# Side-chain substitutions in a minibinder against NinB

The target is the bacterial protein NinB.

Target sequence: MQEFILHETNKSQFWSVLKEKISTGKRWRIEMSEYRAKRSIPQNSLSHMWYAEISKQLVATGRDYCTPEWVKRNLKKTFLGYREVEDTDLKTGEVETRWELKKTSELDTGDMHYYLQQVEEWCFSMGIELTIPENCEYRELQRRQNA

Starting binder sequence: SQRDRDEDKAYDIARAYLRGILRLAAAEIKKGGITLEEILEIIDRHEAAFERELEEKFPDRQVVRNVKRWAHRVFNWIRKSLSDMFIRALLANQ

All structures and outcomes here are in silico predictions, with binding judged by a model's score for the interface and never measured.

## W77N

The substitution W77N, in helix 3 of the binder, is expected to enhance affinity over the starting design. Tryptophan rests against target S125, whereas the smaller asparagine forms a hydrogen bond to target E121. Binder L22 now reaches S125, and binder V74 meets E121, which suggests that removing the bulky indole lets the neighboring side chains settle closer. This mutant becomes the incumbent, the design on which further substitutions are made and judged.

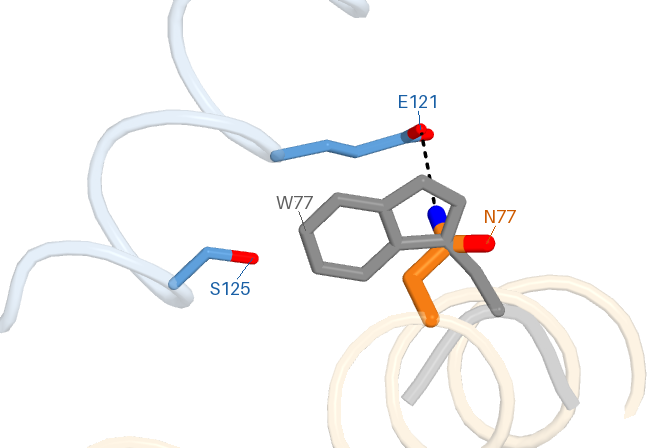
W77N beside target E121 and S125, with the old side chain in gray, the new one in orange and target residues in blue. Only one of the repeated predictions is pictured each time, with dashes for its possible hydrogen bonds; a bond that most other predictions lack is treated as absent in the text.

## L22Y

With L22Y in helix 1, the mutant outperforms the incumbent in silico. Leucine touches target S125 and G127, and tyrosine adds M126, plausibly because a broad ring better covers the end of this target helix. Elsewhere, binder N66 gains a hydrogen bond to the backbone of target N146, binder W70 gains one to target E121, and binder I78 meets target F124, although N77 loses its bond to E121. The incumbent now carries W77N and L22Y.

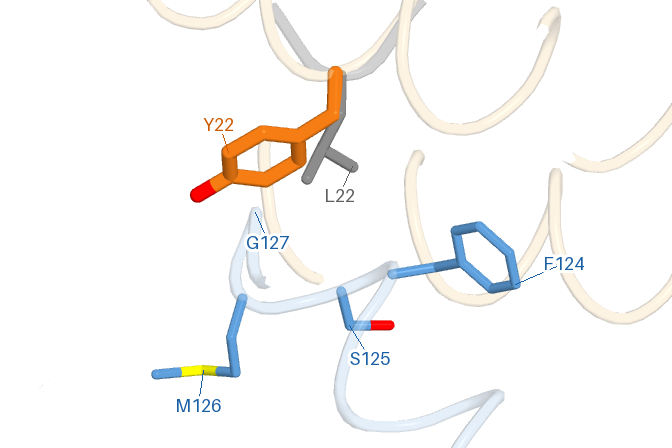
L22Y with target F124, S125, M126 and G127.

## Y11N

Y11N, in helix 1, is computed to be unfavorable. Tyrosine lies against target Q142 and hydrogen bonds to target N146, but asparagine only grazes Q142, apparently too short to fill the space. Binder W70 also loses its packing against target E120. The incumbent keeps Y11.

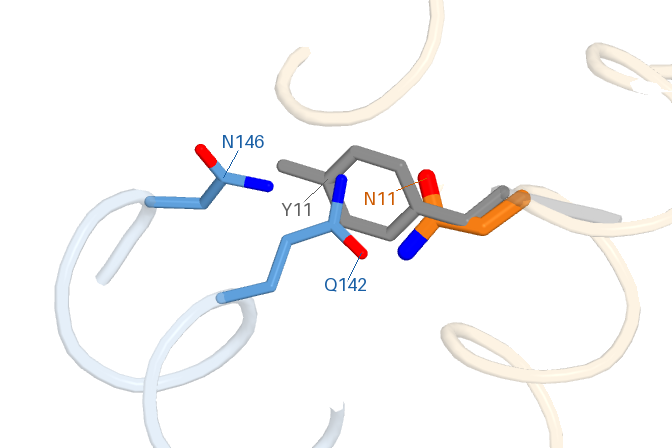
Y11N with target Q142 and N146.

## N66I

Predicted affinity is essentially unchanged by N66I in helix 3. Isoleucine still touches target N146 but cannot reproduce asparagine's hydrogen bond to its backbone. That bond seems to contribute little, and the substitution is not carried forward.

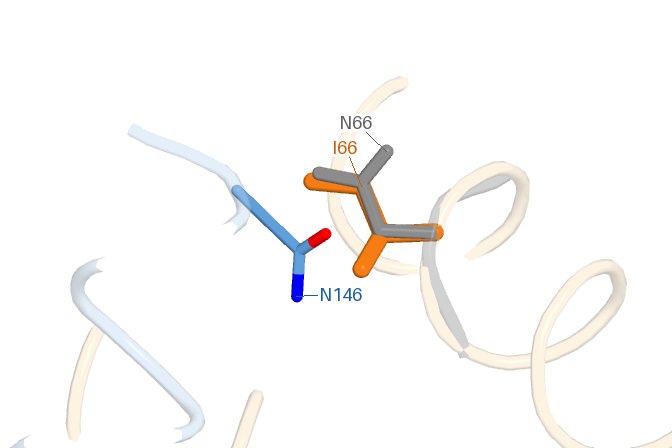
N66I next to target N146.

## R23H

The helix 1 mutant R23H is level with the incumbent by the score and is set aside. A salt bridge to target E129 gives way to packing against target G127, and the hydrogen bond from binder N66 disappears. Either the new contact compensates or the salt bridge is worth little.

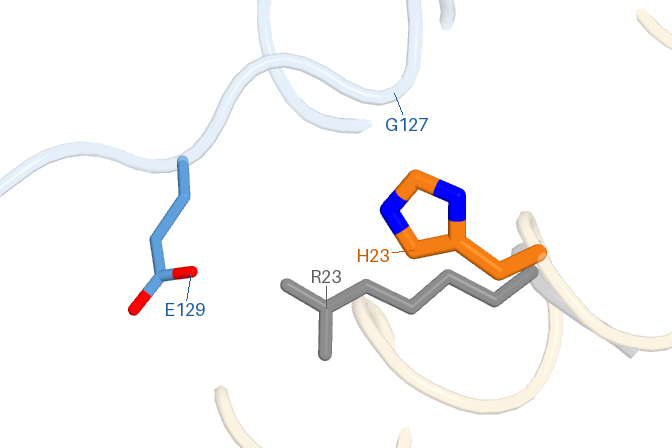
R23H with target G127 and E129.

## Y11H

Y11H underperforms in silico. Histidine keeps contact with target Q142 and hydrogen bonds to both Q142 and N146, so its own contacts do not explain the decline. The cost may lie in helix 3: binder N77 regains its bond to target E121, but W70 loses its contacts with target E120 and E121, and N66 loses its hydrogen bond. Tyrosine stays.

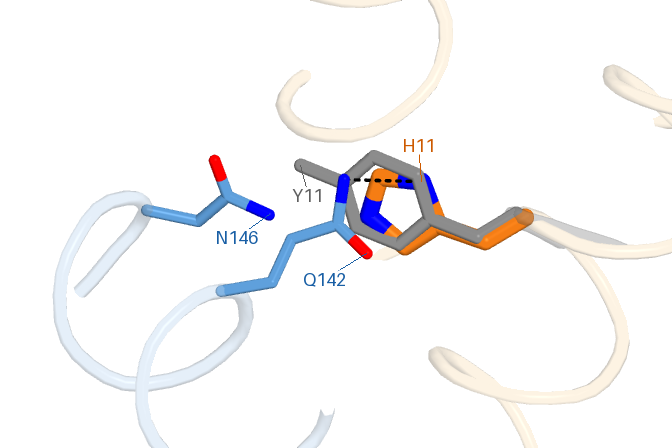
Y11H beside target Q142 and N146.

## Y22F

Removing a hydroxyl through Y22F is computed to be neutral. Phenylalanine covers target S125, M126 and G127 just as tyrosine does, and only the hydrogen bond from binder N66 is lost. The advantage over leucine therefore probably comes from the ring itself. The incumbent retains Y22.

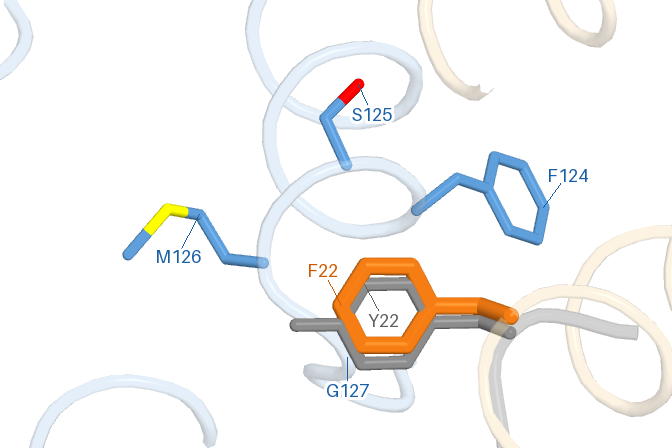
Y22F alongside target F124, S125, M126 and G127.

## S81Q

For S81Q in helix 3, the predicted effect is negative. Serine sits against target S125 and hydrogen bonds to its backbone, while glutamine makes only glancing contact. Binder R15 gains packing against target E120, but W70 loses its contacts with E120 and E121, and N66 loses its hydrogen bond. The longer side chain may not fit this close approach without shifting the helix, and S81 is kept.

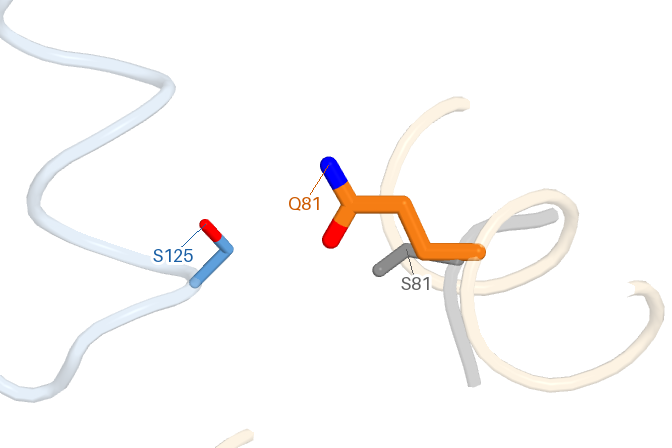
S81Q near target S125, with the old binder superimposed on the new pose.

## N66L

N66L performs about as well as the incumbent in silico and is not adopted. Like isoleucine, leucine touches target N146 without bonding to its backbone. Binder Y11 also loses its hydrogen bond to N146, so neither polar link to this residue appears essential.

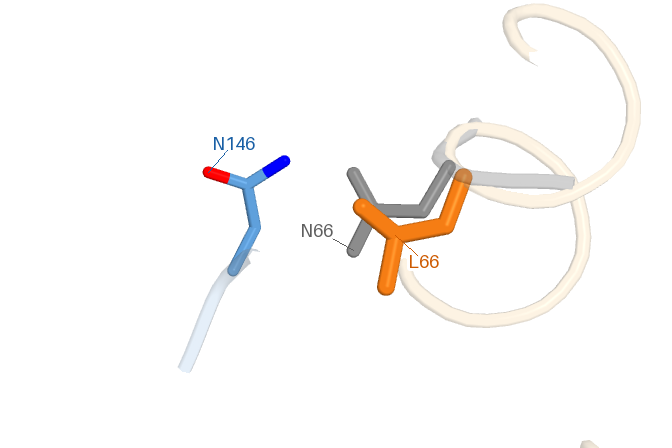
N66L beside target N146.

## L18F

L18F, in helix 1, is expected to leave affinity much as it is. Both side chains lie against target F124, and the mutant lacks the hydrogen bond from binder N66. Pairing two aromatic rings seems to offer nothing beyond the hydrophobic contact that leucine already supplies, so L18 remains.

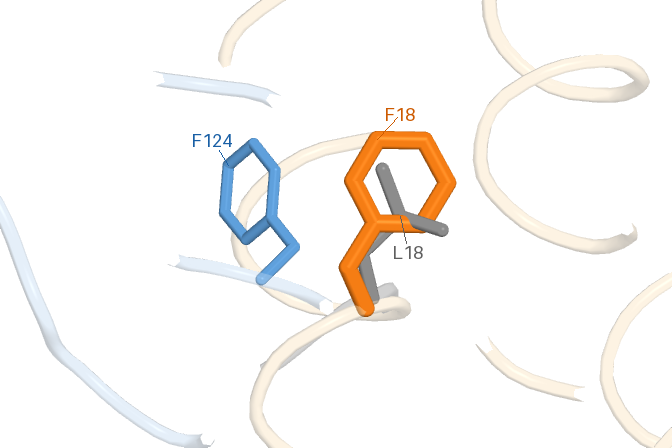
L18F with target F124.

## R19H

The predicted effect of R19H in helix 1 is negligible. Histidine preserves the packing against target F124 and E129 but gives up the salt bridge to E129, and the bond from binder N66 again drops out. As at position 23, a single ion pair with this loop glutamate looks dispensable. The incumbent stands.

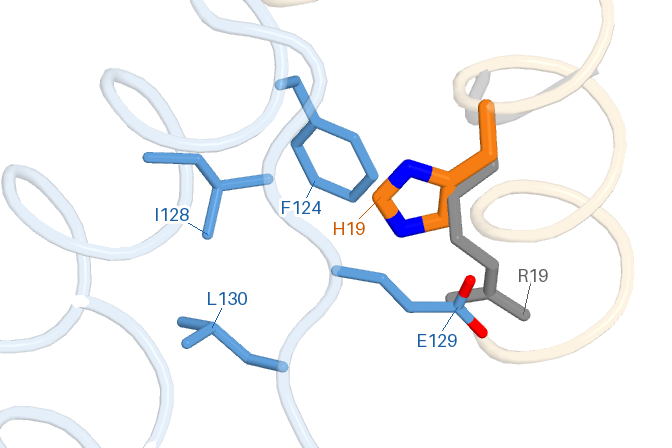
R19H among target F124, I128, E129 and L130.

## N66T

By the score, N66T is on a par with the incumbent, which keeps its asparagine. Threonine touches target N146 but, despite its hydroxyl, makes no hydrogen bond to the backbone. This position appears to accept polar and nonpolar side chains alike.

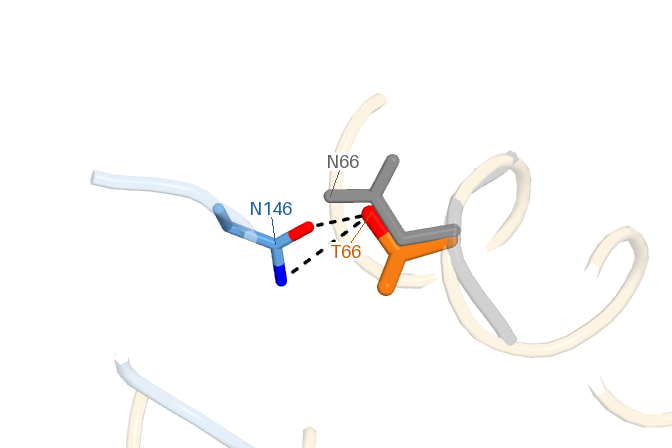
N66T with target N146.

## Y11F

Y11F makes no appreciable difference to computed affinity and is not retained. Phenylalanine still lies against target Q142, losing only the hydrogen bond to target N146. Since asparagine and histidine both fare worse, the likely requirement is a large, mostly nonpolar ring, with the hydroxyl optional.

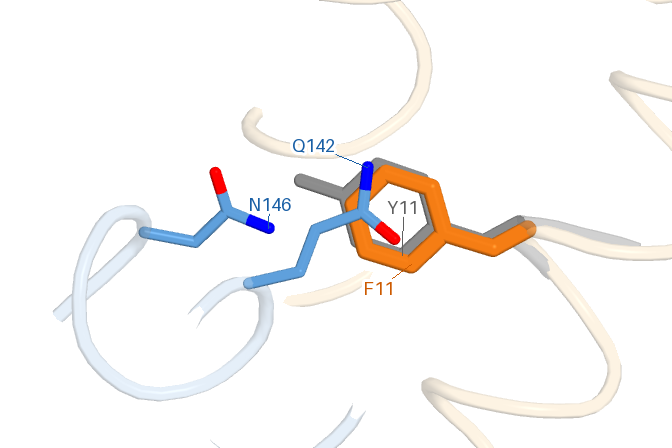
Y11F near target Q142 and N146.

## Q62D

Introducing a negative charge into helix 3 with Q62D is neutral in silico. Glutamine only brushes target N146, and aspartate has no persistent contact with the target. The hydrogen bond from binder N66 is lost without evident cost, and the incumbent is unchanged.

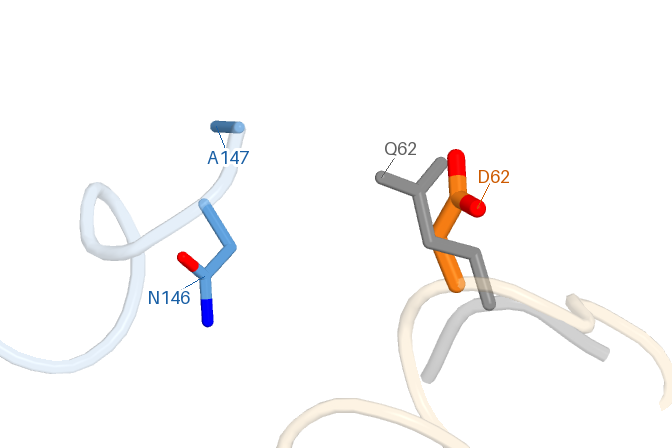
Q62D with target N146 and A147.

## Q62K

The opposite charge, Q62K, also leaves predicted affinity about the same and is not kept. Lysine finds no lasting partner, and binder Y11 and N66 both lose their hydrogen bonds to target N146. Tolerance of either charge suggests that position 62 lies outside the working interface.

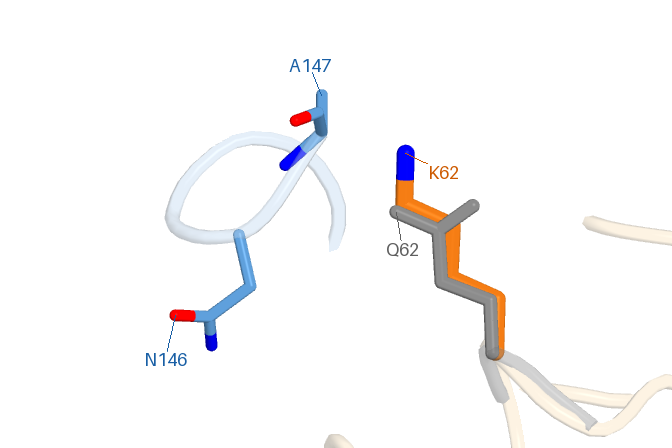
Q62K with target N146 and A147.

## R15Y

R15Y, in helix 1, is expected to reduce affinity sharply. Arginine forms a salt bridge with target E120, hydrogen bonds to Q142 and lies against F124 and I132, despite the nearby positive charge of target R139. Tyrosine removes that repulsion and keeps the nonpolar contacts, but forfeits both polar ones, which probably matter more. Binder R19 also parts from F124, W70 parts from E120, and N66 loses its hydrogen bond. The mutant is discarded.

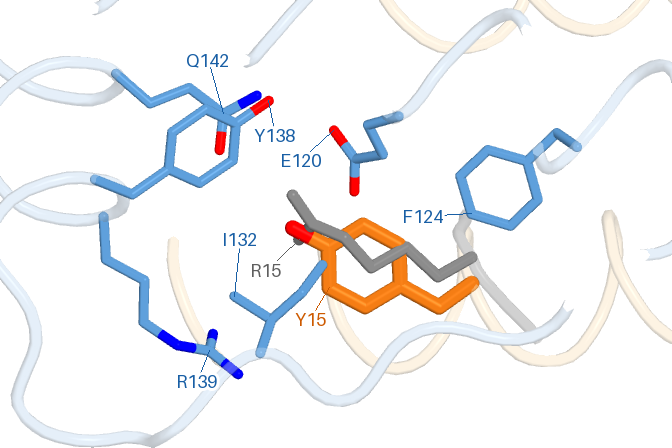
R15Y among target E120, F124, I132, R139 and Q142.

## R15M

The mutant R15M is far inferior by the score. The model cannot place it reliably on the target, so no new contacts can be interpreted. Methionine resembles arginine's flexible stem but lacks the guanidinium group, consistent with a need for the links to target E120 and Q142. R15 stays.

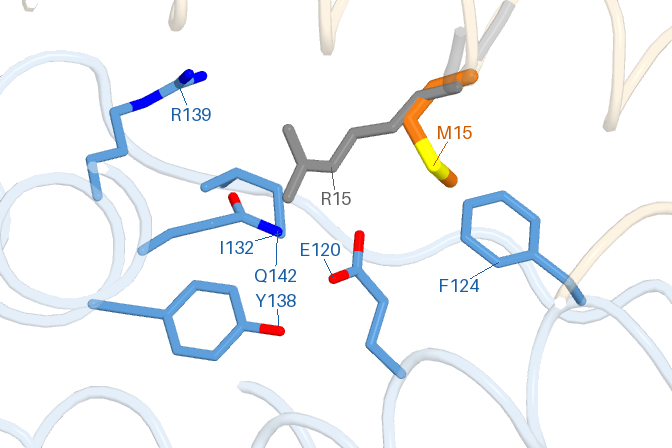
R15M overlaid on the earlier design's pose, with target E120, F124, I132, R139 and Q142.

## W70H

W70H, in helix 3, is computed to be strongly unfavorable. Tryptophan spans target E120 and F124 while hydrogen bonding to E121, and histidine trades all of this for a bond to target Q142.

The change spreads across the interface. Binder Y22 moves from target M126 and G127 to F124, binder R15 gains packing against E120, and binder R69 replaces N66 in bonding to the backbone of target N146. The large indole may help set the position of the whole binder, and it is retained.

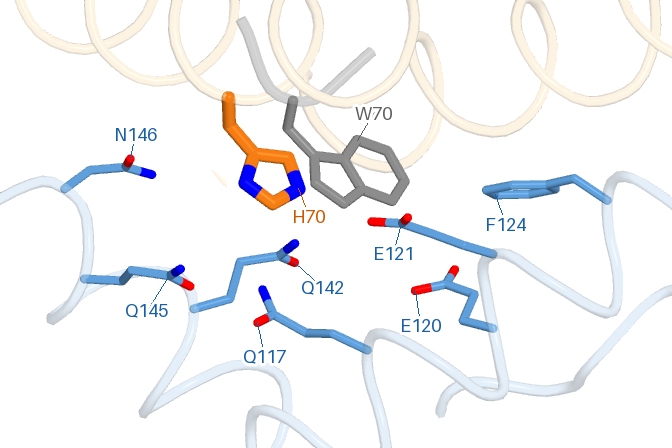
W70H with target E120, E121, F124 and Q142.

## What NinB wants from a binder

The best design overall carries W77N and L22Y. It far outperforms the starting design in silico, and its interface is predicted with confidence.

Final binder sequence: SQRDRDEDKAYDIARAYLRGIYRLAAAEIKKGGITLEEILEIIDRHEAAFERELEEKFPDRQVVRNVKRWAHRVFNNIRKSLSDMFIRALLANQ

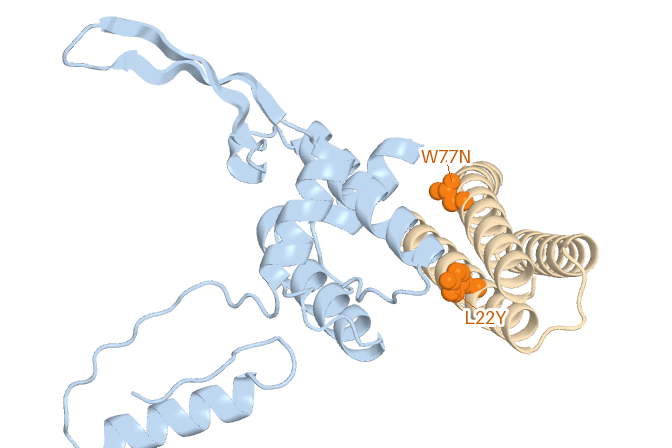
The final complex, with the target in pale blue, the binder in pale orange and the side chains changed by W77N and L22Y as orange spheres.

The predictions favor a binder whose helices 1 and 3 surround target F124 with nonpolar surface while offering polar partners to target E120 and E121. Of the binder positions tested, 15 and 70 matter most. Arginine at 15 and tryptophan at 70 each combine packing with polar bonding, and every replacement tried brings a large predicted loss.

Around these anchors, the model prefers tyrosine or phenylalanine at binder position 11, against target Q142, and at 22, across target S125 to G127. Where helix 3 approaches target S125, it prefers compact polar side chains: asparagine over tryptophan at 77, and serine over glutamine at 81.

Binder positions 18, 19, 23, 62 and 66 tolerate the single substitutions tried, without gain. Binder D4, D8 and D12 form salt bridges with target R143 or R139, but their importance is untested.

The predictions argue against removing the charge at binder position 15, shrinking the rings at 11 and 70, or placing bulk at 77 and 81.